Mutations in an antibody Fv directed at an Actinomycetes stress responsive alpha/beta barrel protein

Target, possibly one domain of the protein (residues unprefixed): MISHLAVFRWHDDVDPADVERLCAALATLPAQIPELASYRFGPDLGLRAGNADFGVLAQLPDAAAVATYLDHPAHQDVVRTFTSVMVAQRATVQFVSG

Starting Fv (heavy chain H:, light chain L:, each numbered sequentially): VH: QVQLVQSGAEVKKPGSSVKVSCKASGGPNTDRKISWVRQAPGQGLEWMGWIKTLMGYTNYAQKFQGRVIITADESSNTAYMELNSLKSEDTAVYYCAKNLIKYSDNTDINELVPFAIWGQGTMVTVSS VL: DIVLTQTPLSLPVSLGDQASISCRSSQSVLNSYGEYNLHWYLQKPGQSPKLLIYKASNRASGVPDRFSGSGSGTDFTLKISRVEAEDLGVYFCSQRDKGSVITFGAGTKLELK

This is the structural model for those sequences.
Amino acid sequence: MISHLAVFRWHDDVDPADVERLCAALATLPAQIPELASYRFGPDLGLRAGNADFGVLAQLPDAAAVATYLDHPAHQDVVRTFTSVMVAQRATVQFVSG
Amino acid sequence: QVQLVQSGAEVKKPGSSVKVSCKASGGPNTDRKISWVRQAPGQGLEWMGWIKTLMGYTNYAQKFQGRVIITADESSNTAYMELNSLKSEDTAVYYCAKNLIKYSDNTDINELVPFAIWGQGTMVTVSS
Amino acid sequence: DIVLTQTPLSLPVSLGDQASISCRSSQSVLNSYGEYNLHWYLQKPGQSPKLLIYKASNRASGVPDRFSGSGSGTDFTLKISRVEAEDLGVYFCSQRDKGSVITFGAGTKLELK
């Protein structure tokens, strides 16, 4: 099992309504991308200063499934519509997980 | 390379409405937000509102709430500002403006450059 | 709304002078990322405003290095090390607050003595 983790910092002019719409769009992806074993996402809780603004955690069976998810038309629509205009900084990592 | 081209000057009577257009052309539109700013003769700049064309919602300055309507047509890359119940005090040059997103060497990092692009302005004269 | 107070409102200069323009905000313009949301624009006669400096100190593309911005807290300064004829016009500071409301200073007219 591979975890793909993305962590975002927004541009300063991103509003809560932008984030709500992004969440609604991300919630549609598991039904469209059966390779997703698990899919979790949400805004940072603000528990520590210096945190990023948003996280996405996808779990997939292997590296080929990670590529299928990242290149999937439904995922790319979400990127084109939302994260391409919202994200000021992005960090990603893929690691082996249970 | 992004350019904003606005509609031509207008002369209006008090109590009427005006609708100014702002068409974006030339390079990628990576920030899908258009703002409207006006300037009365000999006066400073006054922000009126913006539209986020992607999500289709607006934010208006308190002074213009109820009189201004900002819309966009995504198929033509054009935003519109309509100001109703015109008064002589609404005589001004109306500008559209937008941010640019500046990408660094690392594609995972970018920067919002505020009001980097301005339209040429549209003179609206309100007189009896 | 955050009020921006510019001083002076008129700044007569000779070509080659140094010039300094002040902008004071009624509240902090520091965002949660440690950046100042304060920007400077030049409007030449008969032209649209043009961005000079963003986030207090960053020169926009194509802006000569004789322009510099500085400041912290609520006090910000635009400096021109050697005024040229093309620098004449009205300088505005602006800010965007957390509610996405934008305000401008009243402007400083840089003009020949």

All structures and binding outcomes described here were computed, not measured.

The first candidate combined I to D at position H:109, in CDR-H3, with N to I at L:37, in CDR-L1. The isoleucine had packed against Q89, and the asparagine had hydrogen-bonded to D12. The predicted grip on the target was far looser than before. No reliable pose emerged, leaving the cause unclear, and the starting design remained the running best.

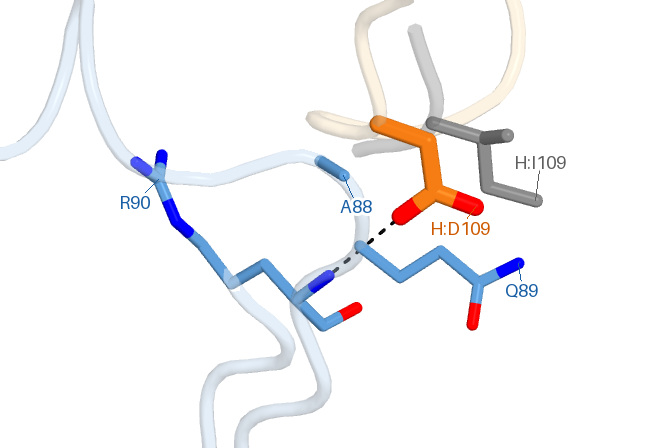
I to D at H:109 near A88, Q89 and R90, with the old side chain gray, the new one orange and target residues blue. Each close-up shows one of several predicted models, with close polar atoms joined by dashes; only those that persist from model to model count as bonds in the text.

Candidate 2 paired L to K at H:112, in CDR-H3, with S to P at L:100, in CDR-L3. The leucine had rested on H11 and D13, and the serine had hydrogen-bonded to D15. Predicted binding rose, making this the running best. H:K112 kept the packing and added a salt bridge to D13, while L:P100 made no lasting contact. Lysine's long stem and charged tip plausibly suited this acidic loop, although neither mutation was tested alone.

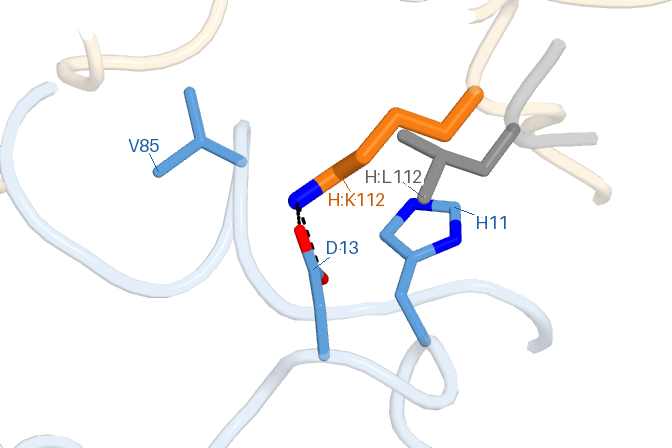
L to K at H:112, with H11, D13 and V85.

Candidate 3 carried Y to F at H:57, in CDR-H2, and R to N at L:96, in CDR-L3. The tyrosine had touched A17; the arginine had packed on D12 and D13 and formed a salt bridge with D12. If these mutations were made, binding would probably be severely compromised. H:F57 still touched A17, but L:N96 lost hold of the target, suggesting that the short, neutral amide could not replace arginine.

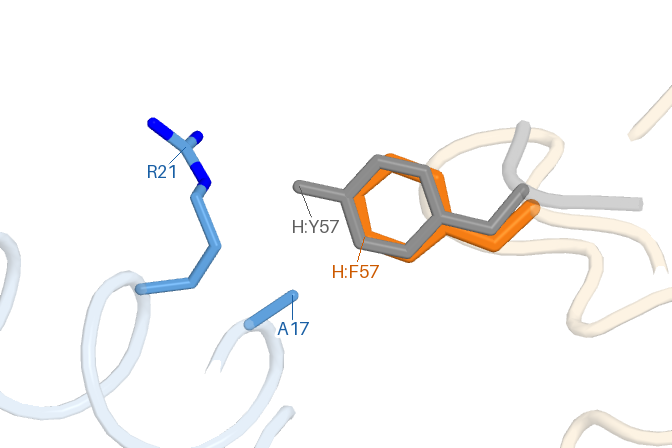
Y to F at H:57, with A17 and R21.

Candidate 4 changed only T to G at H:107, a CDR-H3 position without steady target contact. Its modelled grip was tighter, and it became the running best. Glycine made no contact either, but in CDR-H2, H:K52 gained packing on D18 and H:M55 on F82 and M86, while some other contacts lapsed. Greater backbone freedom may have let the Fv settle differently.

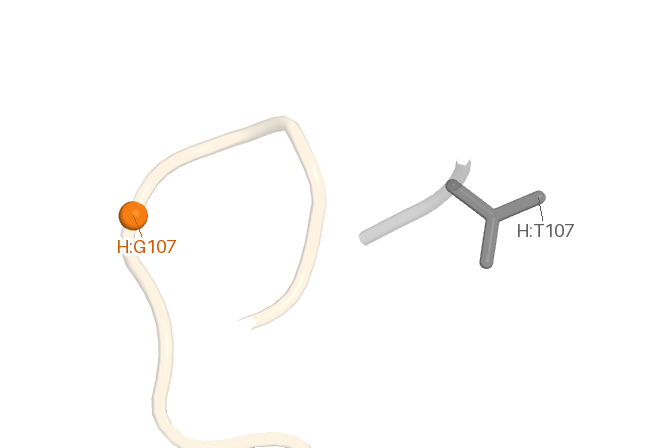
T to G at H:107, with the old binder overlaid on the new pose and no target residue near enough to draw.

Candidate 5 introduced K to L at H:52 and Y to W at H:57. The lysine had formed salt bridges with D15 and D18 and a hydrogen bond to the D13 backbone. The tyrosine had packed on A17 and R21 and hydrogen-bonded to D18. Predicted binding dropped sharply. No dependable pose was obtained, though removing a positive charge among aspartates and adding a bulkier ring were both plausible costs.

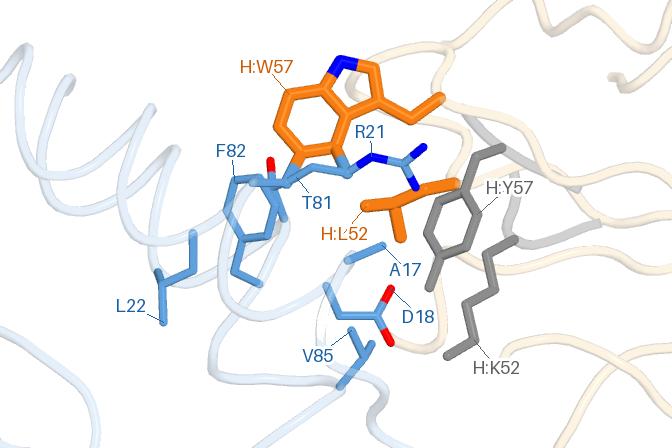
K to L at H:52 and Y to W at H:57, with target residues including A17, D18 and R21.

Candidate 6 combined N to R at H:99, in CDR-H3, with P to L at L:100. The old residues had only grazed D13 and D15, respectively. These mutations would probably weaken binding greatly. H:R99 formed a salt bridge with D13 and L:L100 packed against it, but H:K52 lost its bond to the D13 backbone, and H:M55 left D18 and M86. The larger side chains may have crowded D13.

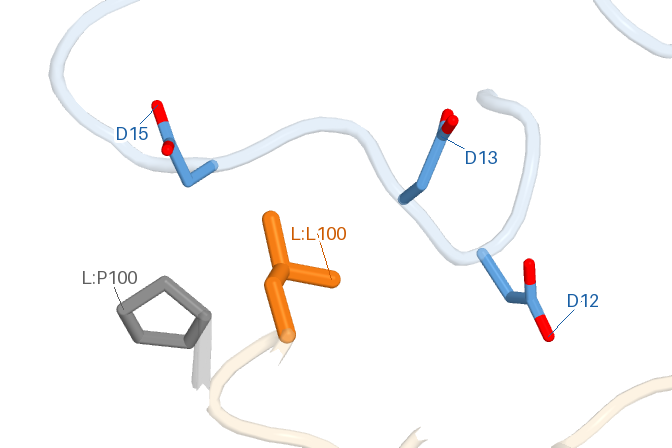
P to L at L:100, with D12, D13 and D15.

Candidate 7 paired L to A at H:54, in CDR-H2, with R to L at L:96. The leucine had packed on T81; the arginine had bonded to the D12 and D13 backbone and formed a salt bridge with D15. The computed grip was looser than that of the running best. H:A54 scarcely reached T81, and L:L96 had no stable contact. Lost packing, lost polar bonds or both could have been responsible.

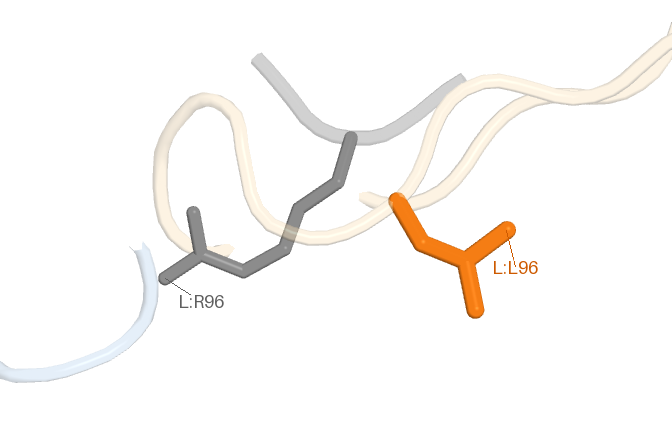
R to L at L:96, with the old binder overlaid on the new pose and no target residue near enough to draw.

Candidate 8 changed only M to A at H:55, where methionine had lain against D18, F82 and M86. Predicted binding dropped. Alanine offered just a backbone hydrogen bond to R21, suggesting that this largely hydrophobic patch between the target's helices needed a longer nonpolar side chain.

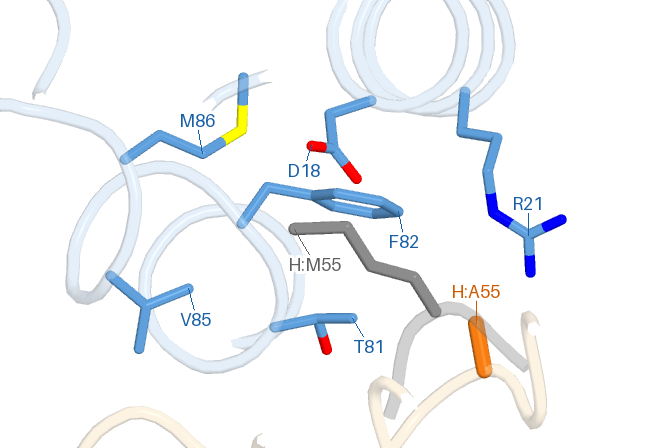
M to A at H:55, with target residues including D18, R21, F82 and M86.

Candidate 9 carried D to E at H:31, in CDR-H1, and Y to M at H:57. The aspartate had brushed V85, and the tyrosine had engaged A17, D18 and R21. If both were made, binding would probably be compromised. H:E31 sat near the like-charged D13, and H:M57 retained only packing on R21. Repulsion and the missing bond to D18 were both possible causes.

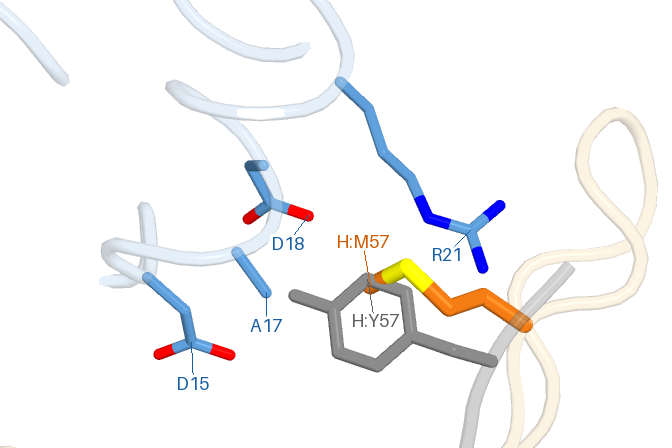
Y to M at H:57, with D15, A17, D18 and R21.

Candidate 10 combined D to Y at H:31, L to N at H:54 and S to R at L:32, in CDR-L1. Previously, H:D31 had skimmed V85, H:L54 had packed on T81, and the L:S32 backbone had bonded to R9. The predicted grip loosened. H:Y31 found no steady partner, and H:N54 only grazed T81 and V85. L:R32 gained a salt bridge to D53, which may not have offset the lost packing.

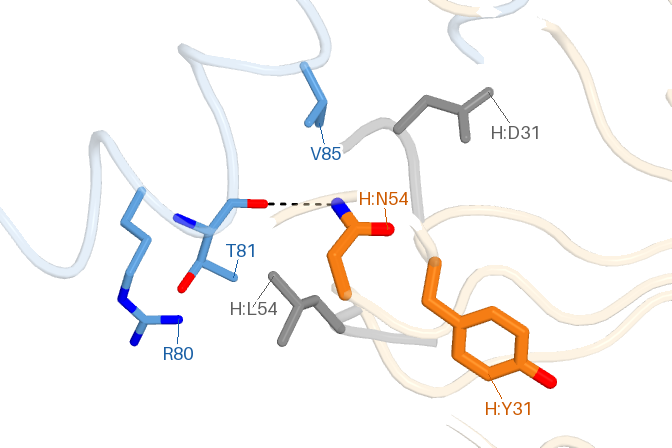
D to Y at H:31 and L to N at H:54, with R80, T81 and V85.

Candidate 11 paired D to N at H:108, in CDR-H3, with K to T at H:112. The aspartate had formed a salt bridge with R90; the lysine had packed on H11, paired with D13 and bonded to the V85 backbone. Modelled binding fell. H:N108 hydrogen-bonded to R90, while H:T112 hardly reached H11. Giving up the salt bridges probably mattered, though their shares could not be separated.

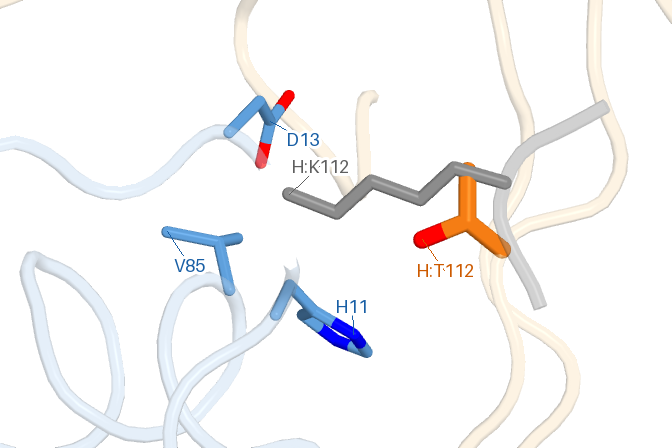
K to T at H:112, with H11, D13 and V85.

Candidate 12 introduced Y to F at H:57 and R to H at L:96. The tyrosine had contacted A17, D18 and R21, and the arginine D12, D13 and D15. These mutations would be expected to impair binding severely. H:F57, lacking the hydroxyl that had bonded to D18, kept only A17. L:H96 made no lasting contact, like asparagine and leucine before it, suggesting that this site needed arginine's reach and charge.

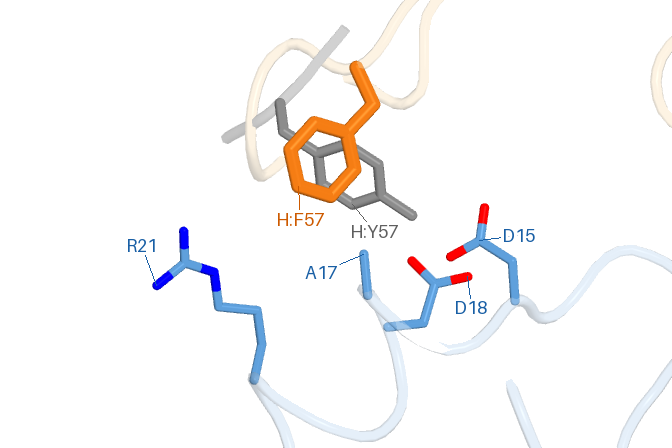
Y to F at H:57, with D15, A17, D18 and R21.

Candidate 13 combined W to V at H:50, in CDR-H2, with D to P at H:108. The tryptophan had lightly touched D15, and the aspartate had paired with R90. The computed grip was looser. The pose shifted, H:V50 made no steady contact, and H:P108 held R90 only backbone to backbone. The lost charge pair, or lost support from the tryptophan, may have been the cause.

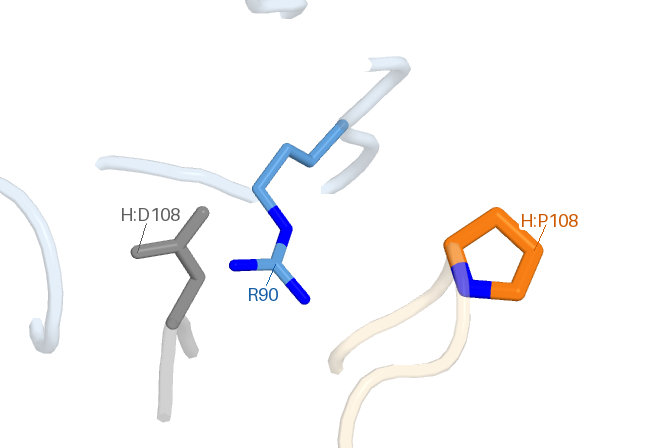
D to P at H:108 near R90, with the old binder overlaid on the new pose.

Candidate 14 carried Y to G at H:57 and N to Q at L:31, in CDR-L1. The tyrosine had engaged A17, D18 and R21, and the asparagine had packed on and hydrogen-bonded to D12. Predicted binding declined. H:G57 hardly met R21, L:Q31 disengaged, and L:N37 also lost its bond to D12. Glycine presumably left a gap, while the longer amide may have fitted poorly beside D12.

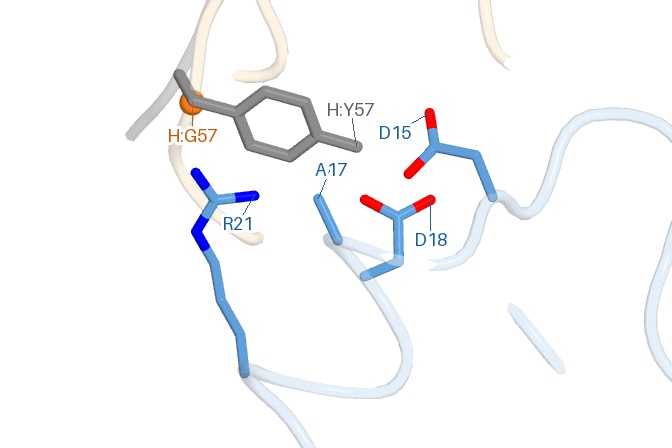
Y to G at H:57, with D15, A17, D18 and R21.

Candidate 15 combined R to P at H:32, in CDR-H1, Y to R at H:57 and S to R at L:32. H:R32 had lacked steady contact, H:Y57 had touched A17, D18 and R21, and the L:S32 backbone had bonded to R9. If these mutations were made, binding would probably be improved, and this became the running best. H:P32 packed on V85. H:R57 kept the packing on A17 and R21 and formed salt bridges with D15 and D18, while H:K52 and L:R96 released D15. L:R32 paired with D53. The new pairings apparently outweighed the like charges of R21 and R9 nearby, but no mutation could be credited alone, and L:R32 had also appeared in the weaker candidate 10.

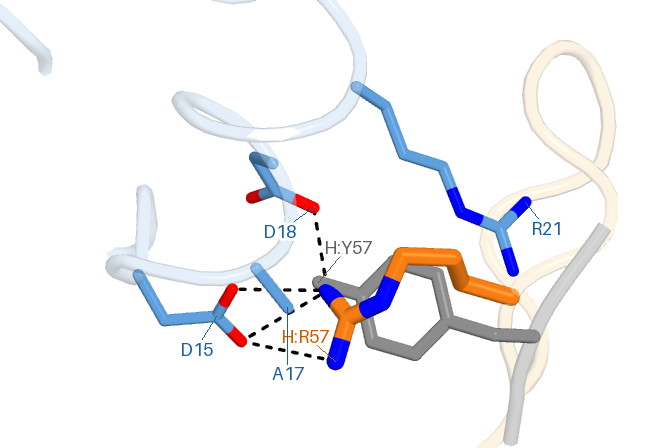
Y to R at H:57, with D15, A17, D18 and R21.

Candidate 16 changed only I to R at H:109, where isoleucine now packed on H11 and V85. The predicted grip was looser. Arginine lay against Q89 instead, and contacts gained elsewhere did not compensate, suggesting that a nonpolar side chain suited this site better.

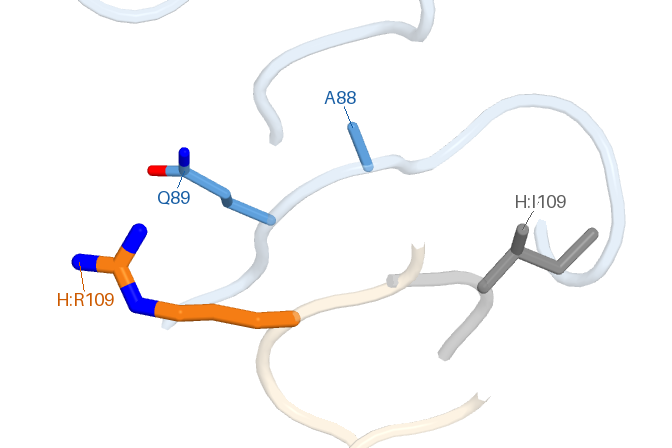
I to R at H:109 near A88 and Q89, with the old binder overlaid on the new pose.

Candidate 15 was the best overall, with a confidently modelled interface and far better predicted binding than the starting design. It carried forward H:K112 and L:P100 from candidate 2 and H:G107 from candidate 4, adding H:P32, H:R57 and L:R32.

Final Fv: VH: QVQLVQSGAEVKKPGSSVKVSCKASGGPNTDPKISWVRQAPGQGLEWMGWIKTLMGRTNYAQKFQGRVIITADESSNTAYMELNSLKSEDTAVYYCAKNLIKYSDNGDINEKVPFAIWGQGTMVTVSS VL: DIVLTQTPLSLPVSLGDQASISCRSSQSVLNRYGEYNLHWYLQKPGQSPKLLIYKASNRASGVPDRFSGSGSGTDFTLKISRVEAEDLGVYFCSQRDKGPVITFGAGTKLELK

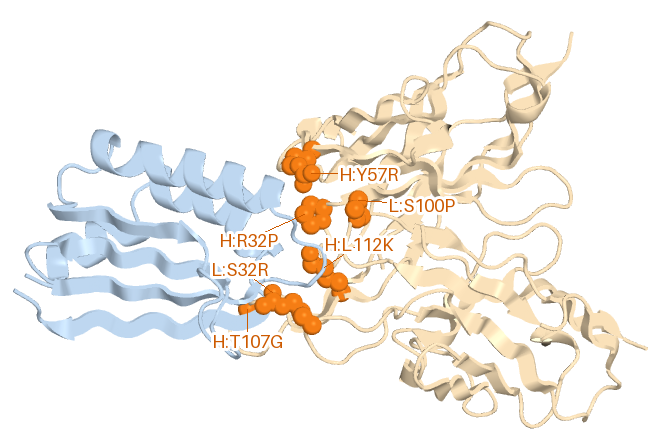
The final complex, with the target pale blue, the binder pale orange and side chains differing from the start as orange spheres.

The predictions favored long, positively charged side chains facing the target's acidic stretch: L:R96 at D12, H:K33 and H:K112 at D13, H:K52 at D18, and H:R57 at D15 and D18. They also favored short amides at L:31 and L:37 to hydrogen-bond with D12, and an aspartate at H:108 opposite R90. Nonpolar packing was preferred along the helical face, with H:M55 on F82 and M86, H:L54 on T81, and H:P32 and H:I109 on V85, along with glycine at the noncontacting H:107. The changes to avoid were neutralizing the charged anchors, shortening H:55, charging H:109, and enlarging H:99 and L:100 together, even for a new salt bridge. Only the preferences at H:55, H:107 and H:109 rested on single mutations; the others were inferred from combined mutations or modelled contacts.